A protein surface that puts greasy side chains beside charged ones asks two things of a binder: cover the hydrocarbon, and leave the charges with partners or with water. The site here, on carbon monoxide dehydrogenase from Pseudomonadota, is such a surface, built mostly from helices and loops. Every structure and outcome below is an in silico prediction from a model, and none is a measurement of binding.

The target sequence: MVLEGEETFTQDISEVWTALHNTDMLTKAIPGCKSMKPSGSNTYVVALSLGVAAVRGDYEGKVKVTDVKAPVHYMLDAEGTGAPGFVKLRMDCILEKQGAETVMKWKCDAVVGGLIASIGGRVLSGISKFMAKQFFKALKNEMEETVTSKVA

The starting binder, a minibinder of 89 residues: DEEFYTEFFLNMLGKFFEVIELRGSGEIKKAKELLKMMFKELDKAKKLIKEMLKKANPEERKFLKDMEDDLDEFEEIFEDLMEELEENQ

This is the structural model for those sequences.
């Protein structure tokens, strides 16, 4: 499965780069993320929880950042597992300065397995795009709150 | 509101993946029942947002419109999943 998109940030490229590599901000921005802990060089163990007590699902993941060319490019390898199955992905991320704004172009190549692999491509693509949208909205909110708190 | 909004969507995501698990274990009736409950919860949330929009100031309106768009998108995903569940009967 291949997904791609563009995100525009009102902040400059160095601010966006810092946010994308800030584990505290990422923990708050990733849906259901409970922790993001270092596990080696540019490697993090991620724990997620979705749902409520009776239908609650726990997920574990590992993220490794490679090919870092700050502040313009990095690669990300991630894998995650839970009761519905697993995902493995490779993400190519490029930041470009565009006047006072920053544009992030990303491309994700993902392989899914287990029960997740049995759902149709339209449903899988829809939920994946929705989750990406929620991540970027939350990340942008965290970046804005940080600036507002310091100014106020 | 923001905390409630986040909690609502995390709950819906968890239920979405539970529907997938139920489908995969052959529990199609239970998967459909859960998905129908999820539609009811979405409908209630959309109605509440529409009522709040009638009284919203400009700042609140932006937030509520964004929530409404998200709920519509979630509903489309849930509709596609329901179609898949009905095809497996």
């Amino acid at each position: 499965m291949v997904l791609e998109g563009e995100e525009t940030f009102t902040q400059d490229i160095s601010e966006v780069w810092t946010a994308l590599h800030n584990t505290d901000m990422l923990t708050k921005a990733i849906p259901g993320c409970k922790s993001m802990k270092p596990s080696g060089s540019n490697t993090y163990v991620v724990a997620l929880s979705l749902g409520v007590a009776a239908v609650r699902g726990d997920y574990e993941g590992k993220v490794k950042v490679t090919d870092v060319k700050a502040p313009v490019h990095y690669m990300l390898d991630a894998e995650g597992t839970g009761a519905p199955g697993f995902v493995k992905l490779r993400m190519d991320c490029i930041l470009e300065k565009q006047g006072a704004e920053t544009v992030m172009k990303w491309k994700c190549d993902a392989v899914v397995g287990g029960l997740i692999a049995s759902i149709g491509g339209r449903v899988l693509s829809g939920i994946s795009k929705f989750m990406a949208k929620q991540f970027f909205k939350a990340l942008k909110n965290e970046m804005e709150e940080t600036v507002t708190s310091k100014v106020a | 509101d923001e905390e409630f909004y986040t909690e609502f969507f995390l709950n819906m995501l968890g239920k979405f993946f539970e529907v997938i698990e139920l489908r995969g274990s052959g529990e199609i009736k239970k998967a459909k029942e859960l998905l129908k409950m999820m539609f009811k919860e979405l409908d209630k949330a959309k109605k509440l947002i529409k009522e709040m929009l009638k009284k919203a100031n400009p700042e609140e309106r932006k937030f509520l419109k964004d929530m409404e768009d998200d709920l519509d998108e979630f509903e489309e995903i849930f509709e596609d999943l329901m179609e898949e569940l009905e095809e497996n009967q």

The binder faces the target with its first and third helices. Helix 1 runs past the target's loops and L50, while helix 3 lies along the target's stretch from R122 to K137. Each variant makes its swaps in the binder and is compared with the parent, the best design so far.

E2L+E84Q ranks level with the parent. Binder E2 sits near the like charge of target E145, and leucine removes that pairing without finding a steady contact. On helix 3, E84 hydrogen-bonds to the backbone of target G120 and packs against V123, whereas glutamine rests on I119. The swaps may each be minor, or they may cancel.

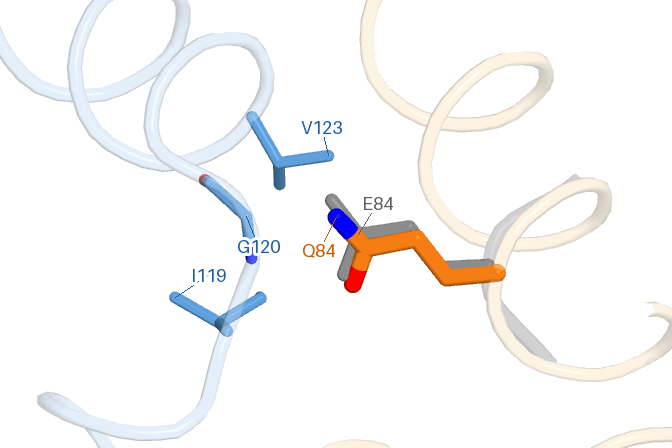
E84Q beside target I119, G120 and V123, with the old side chain in gray, the new one in orange and target residues in blue. Here and below, any dashes link polar atoms that lie close in one sampled model; the text goes by what most predictions agree on, which may be fewer bonds.

With E2L+L81D, the modelled interface deteriorates sharply. L2 again has no steady partner. Aspartate at 81 still meets target V123, but puts a charge against hydrocarbon where leucine was a natural match. Binder R23 also loses its hydrogen bonds to target S118. Since E2L appeared harmless before, the aspartate is the likelier cause.

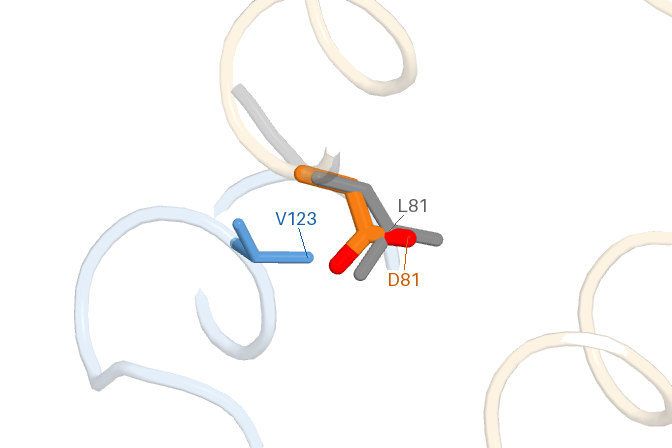
L81D next to target V123.

F16Y+I77N ranks far lower, and the model cannot place the binder with confidence. In the parent, F16 covers target V123 and I127, while I77 lies over G126, I127 and F130. Both swaps bring polar groups to this greasy patch, plausibly at the price of shedding water, but there are no reliable new contacts to tell them apart.

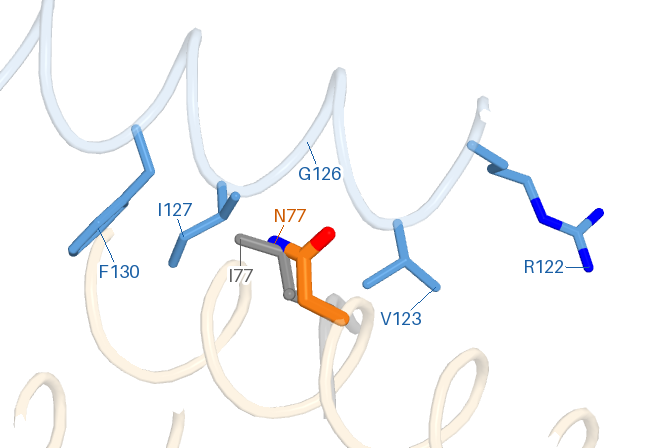
I77N, laid onto the parent's pose, with target V123, G126, I127 and F130.

F16M+F17M ranks lower. M16 keeps target I127 but lets go of V123. F17 packs against target L50 and P84, while its replacement only grazes Y59 and P84. Methionine is still hydrophobic, so the loss may come from shape: slim, flexible chains cover less than the rings do.

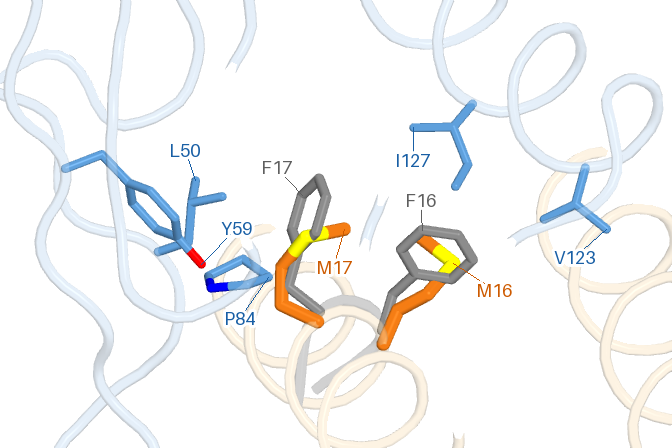
F16M and F17M among target L50, Y59, P84, V123 and I127.

The modelled interface also deteriorates with E2K+L81Y. Lysine turns the like-charge pairing with target E145 into a salt bridge, and tyrosine still packs on target V123. Yet binder F16 slips off V123, and binder E21 leaves target A83 and P84. Perhaps the bulkier ring at 81 nudges helix 1 aside, outweighing any benefit from the bridge.

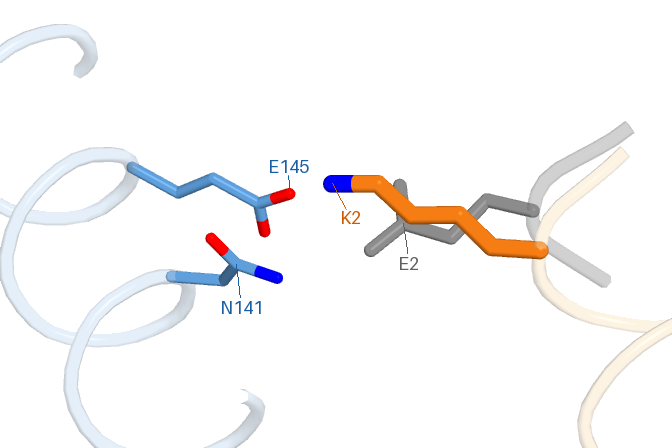
E2K near target N141 and E145.

F16L+L81Y ranks below the parent. Like methionine, leucine at 16 reaches target I127 but not V123, which Y81 continues to touch. Binder F17 picks up target Y59, but R23 loses a hydrogen bond to target S118 and E21 again leaves A83 and P84. That repeated loss casts suspicion on the tyrosine, though neither swap is tested alone.

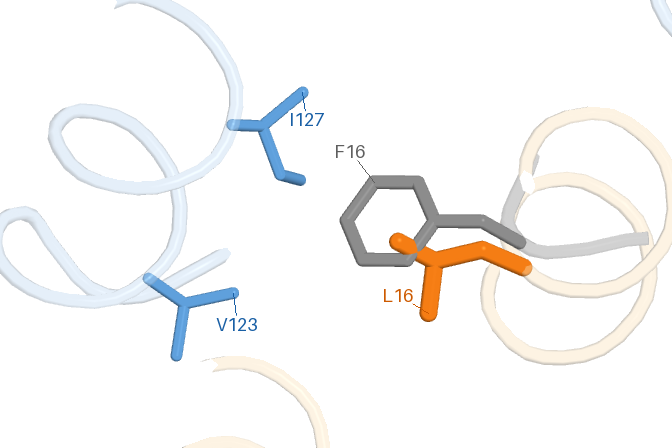
F16L with target V123 and I127.

E21R+F74H drops far down the ranking. On helix 1, E21 packs against target A83, P84 and L115, while arginine merely brushes L115. On helix 3, histidine keeps the phenylalanine's contact with target F130 but offers it a smaller, more polar ring. Either the lost packing or the added polarity could be responsible.

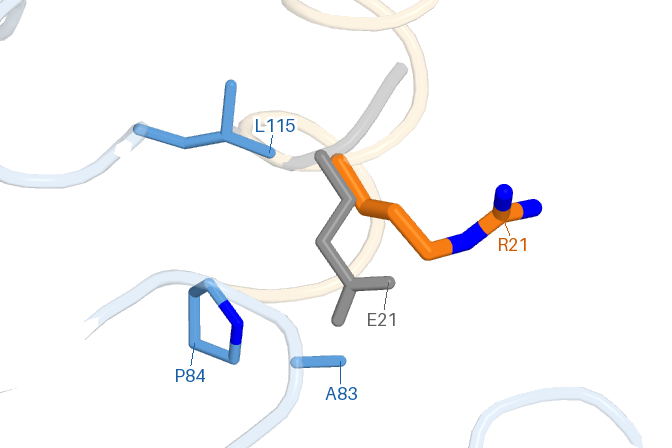
E21R beside target A83, P84 and L115.

F17M+I20V leaves the ranking about where it was. M17 holds target P84 and trades L50 for I116. The shorter valine at 20 keeps target I119, which binder R23 now also touches, but loses L115. This part of helix 1 seems to tolerate some hydrophobic reshuffling, which points toward F16M as the problem in the earlier methionine pair.

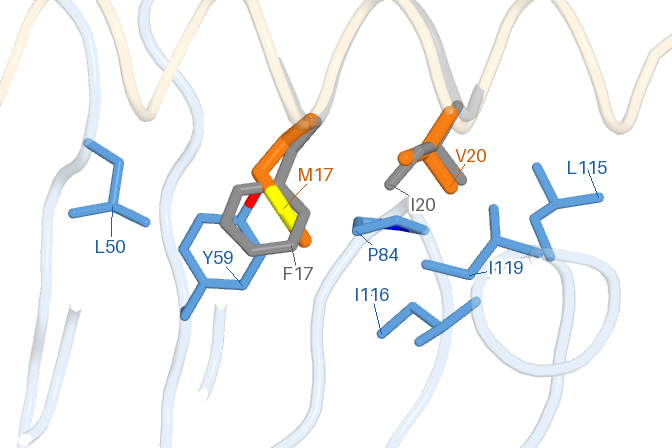
F17M and I20V among target L50, Y59, P84, L115, I116 and I119.

With E2Y+T6H, the modelled interface improves. Tyrosine removes the negative charge near target E145 and lightly touches K137, A138 and N141. Position 6 has no steady target contact before or after. Charge removal in E2L+E84Q brought no gain, so the ring may add something, but such faint contacts explain little and H6 could contribute. Both swaps carry forward into the new parent.

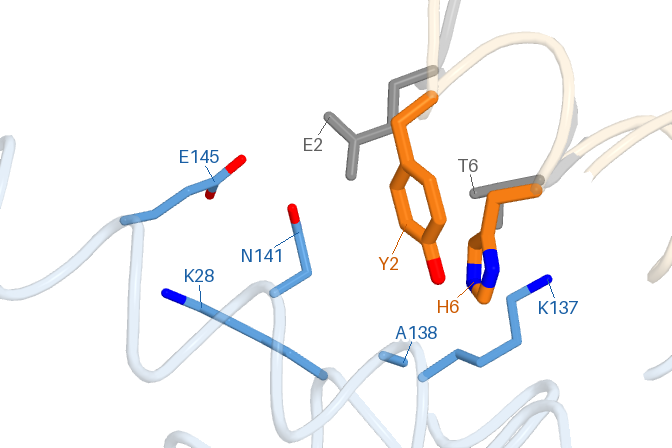
E2Y and T6H with target K28, K137, A138, N141 and E145.

L81E+E83W ranks far below that parent. Glutamate at 81 hardly reaches target V123, and tryptophan at 83 gives up a salt bridge to target R122 with no steady contact in return. Helix 1 loosens too, as F16, E18 and E21 lose target I127, V55 and P84, respectively. A charge at 81 again looks costly, although the missing bridge may share the blame.

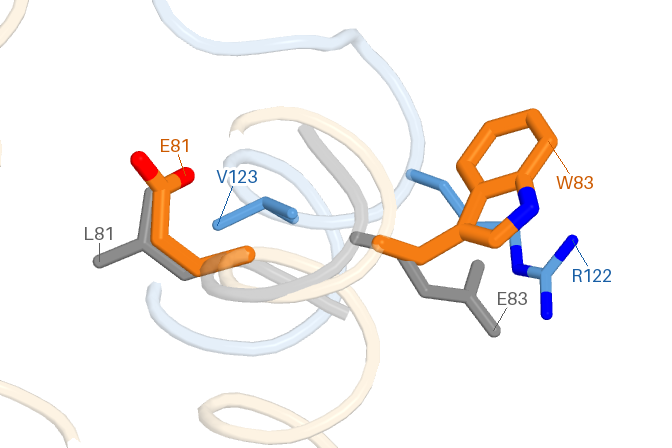
L81E and E83W near target R122 and V123.

E18L+F74Y makes little difference to the rank. Leucine packs on target V55 as the glutamate did. In this parent F74 touches target I127 as well as F130, and tyrosine keeps only F130. Binder Y2 gains a hydrogen bond to the backbone of target A138 and packs on N141, and binder K15 settles onto V55, all without a net benefit.

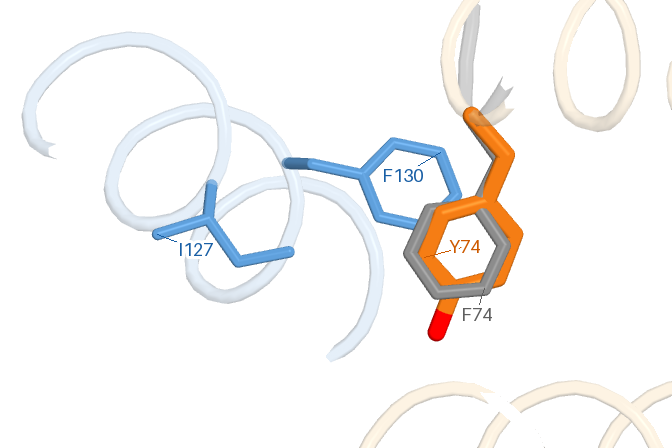
F74Y against target I127 and F130.

E18M+F74M, at the same positions, ranks higher. M18 packs on target V55, joined by binder K15, and M74 keeps target F130 while dropping I127. Binder Y5 now packs against target Q134 and hydrogen-bonds to it. Flexible, nonpolar methionines may let the helices seat more comfortably, though neither can be credited separately. This variant becomes the parent.

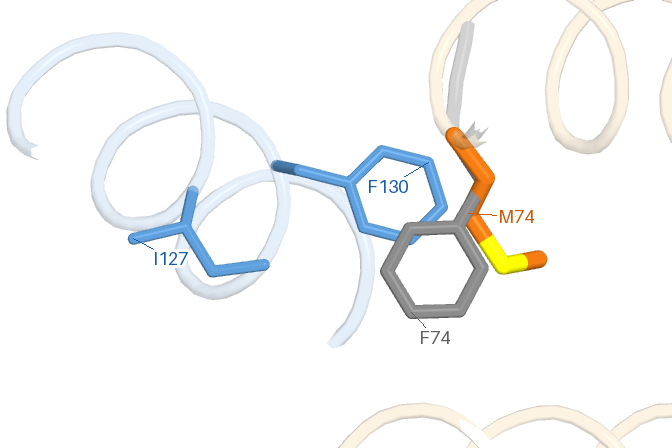
F74M against target I127 and F130.

The modelled interface holds steady with F17M+E59K. The phenylalanine's packing on target L50 and P84 gives way to glancing contacts with L50, Y59 and P84. Position 59, on helix 3, has no steady partner with either charge. Once more, the ring at 17 appears dispensable.

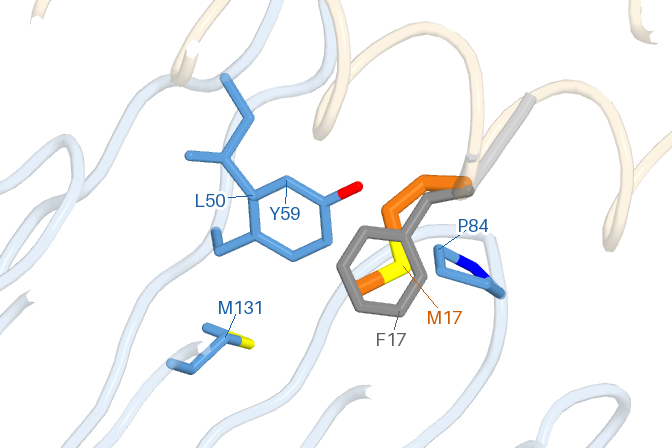
F17M among target L50, Y59, P84 and M131.

M18V+M74R sends the rank steeply down. Valine still meets target V55 and arginine still meets F130, but binder I77 loses F130 and binder E21 loses target P84. Arginine brings a charge to a hydrophobic spot, close to the positive target residues K133 and K137, which could unseat helix 3. Valine, a poorer helix former than methionine, may add to the cost.

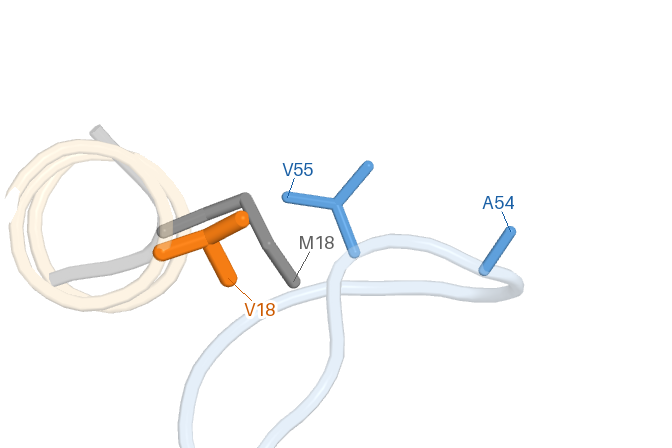
M18V beside target A54 and V55.

E21R+D66S ranks about the same as the parent. This time R21 packs on target A83 and P84, giving up only L115, and serine replaces the salt bridge to target K137 with a hydrogen bond. Binder F17 gains target M131, and binder L34 gains V55. Since arginine is tolerated here, histidine looks the likelier culprit in E21R+F74H, although the parents differ.

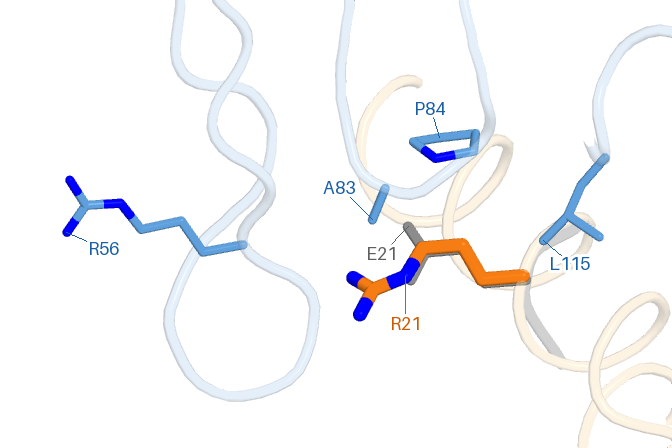
E21R with target R56, A83, P84 and L115.

The best design overall is therefore E2Y+T6H+E18M+F74M. It ranks far higher than the start, and its interface is predicted with confidence.

Its sequence: DYEFYHEFFLNMLGKFFMVIELRGSGEIKKAKELLKMMFKELDKAKKLIKEMLKKANPEERKFLKDMEDDLDEMEEIFEDLMEELEENQ

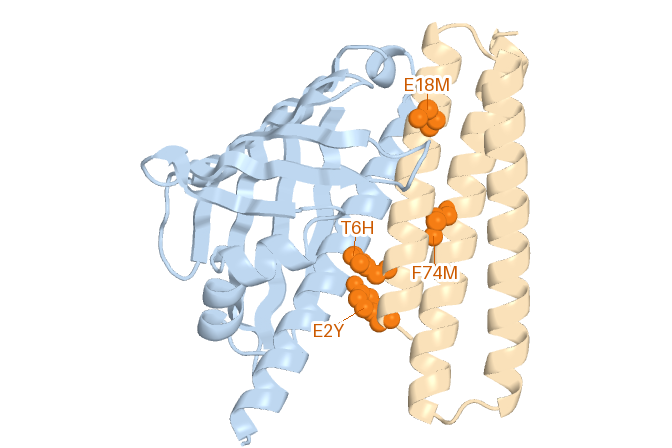
The final complex, with the target in pale blue, the binder in pale orange and the side chains changed from the start as orange spheres.

The predictions favor a binder that covers target V123, I127 and F130 with well-fitted hydrophobic side chains. That means phenylalanine at binder position 16, isoleucine at 77 and leucine at 81, since every variant that replaces one of them ranks lower. At 74, methionine belongs to the best design and phenylalanine or tyrosine is workable. With all swaps made in pairs, these preferences remain inferences.

On helix 1, binder F9, L10 and L13 extend the nonpolar face toward target P31, L50 and M131, though none was varied. Positions 17 and 20 accept some other hydrophobic residues, and the best design has methionine at 18 against target V55 and tyrosine at 2 against N141. Around the rim, it keeps acidic D70, E73, D80 and E83 opposite target K133, K137 and R122, with binder R23 bonded to S118. Positions 21, 66 and 84 appear more forgiving.

The swaps to avoid are a charge or extra bulk at 81, histidine or arginine at 74, a slimmer side chain at 16, and polar groups at 16 and 77. In these models, an extra salt bridge or hydrogen bond at the edge is no substitute for a snug hydrophobic center.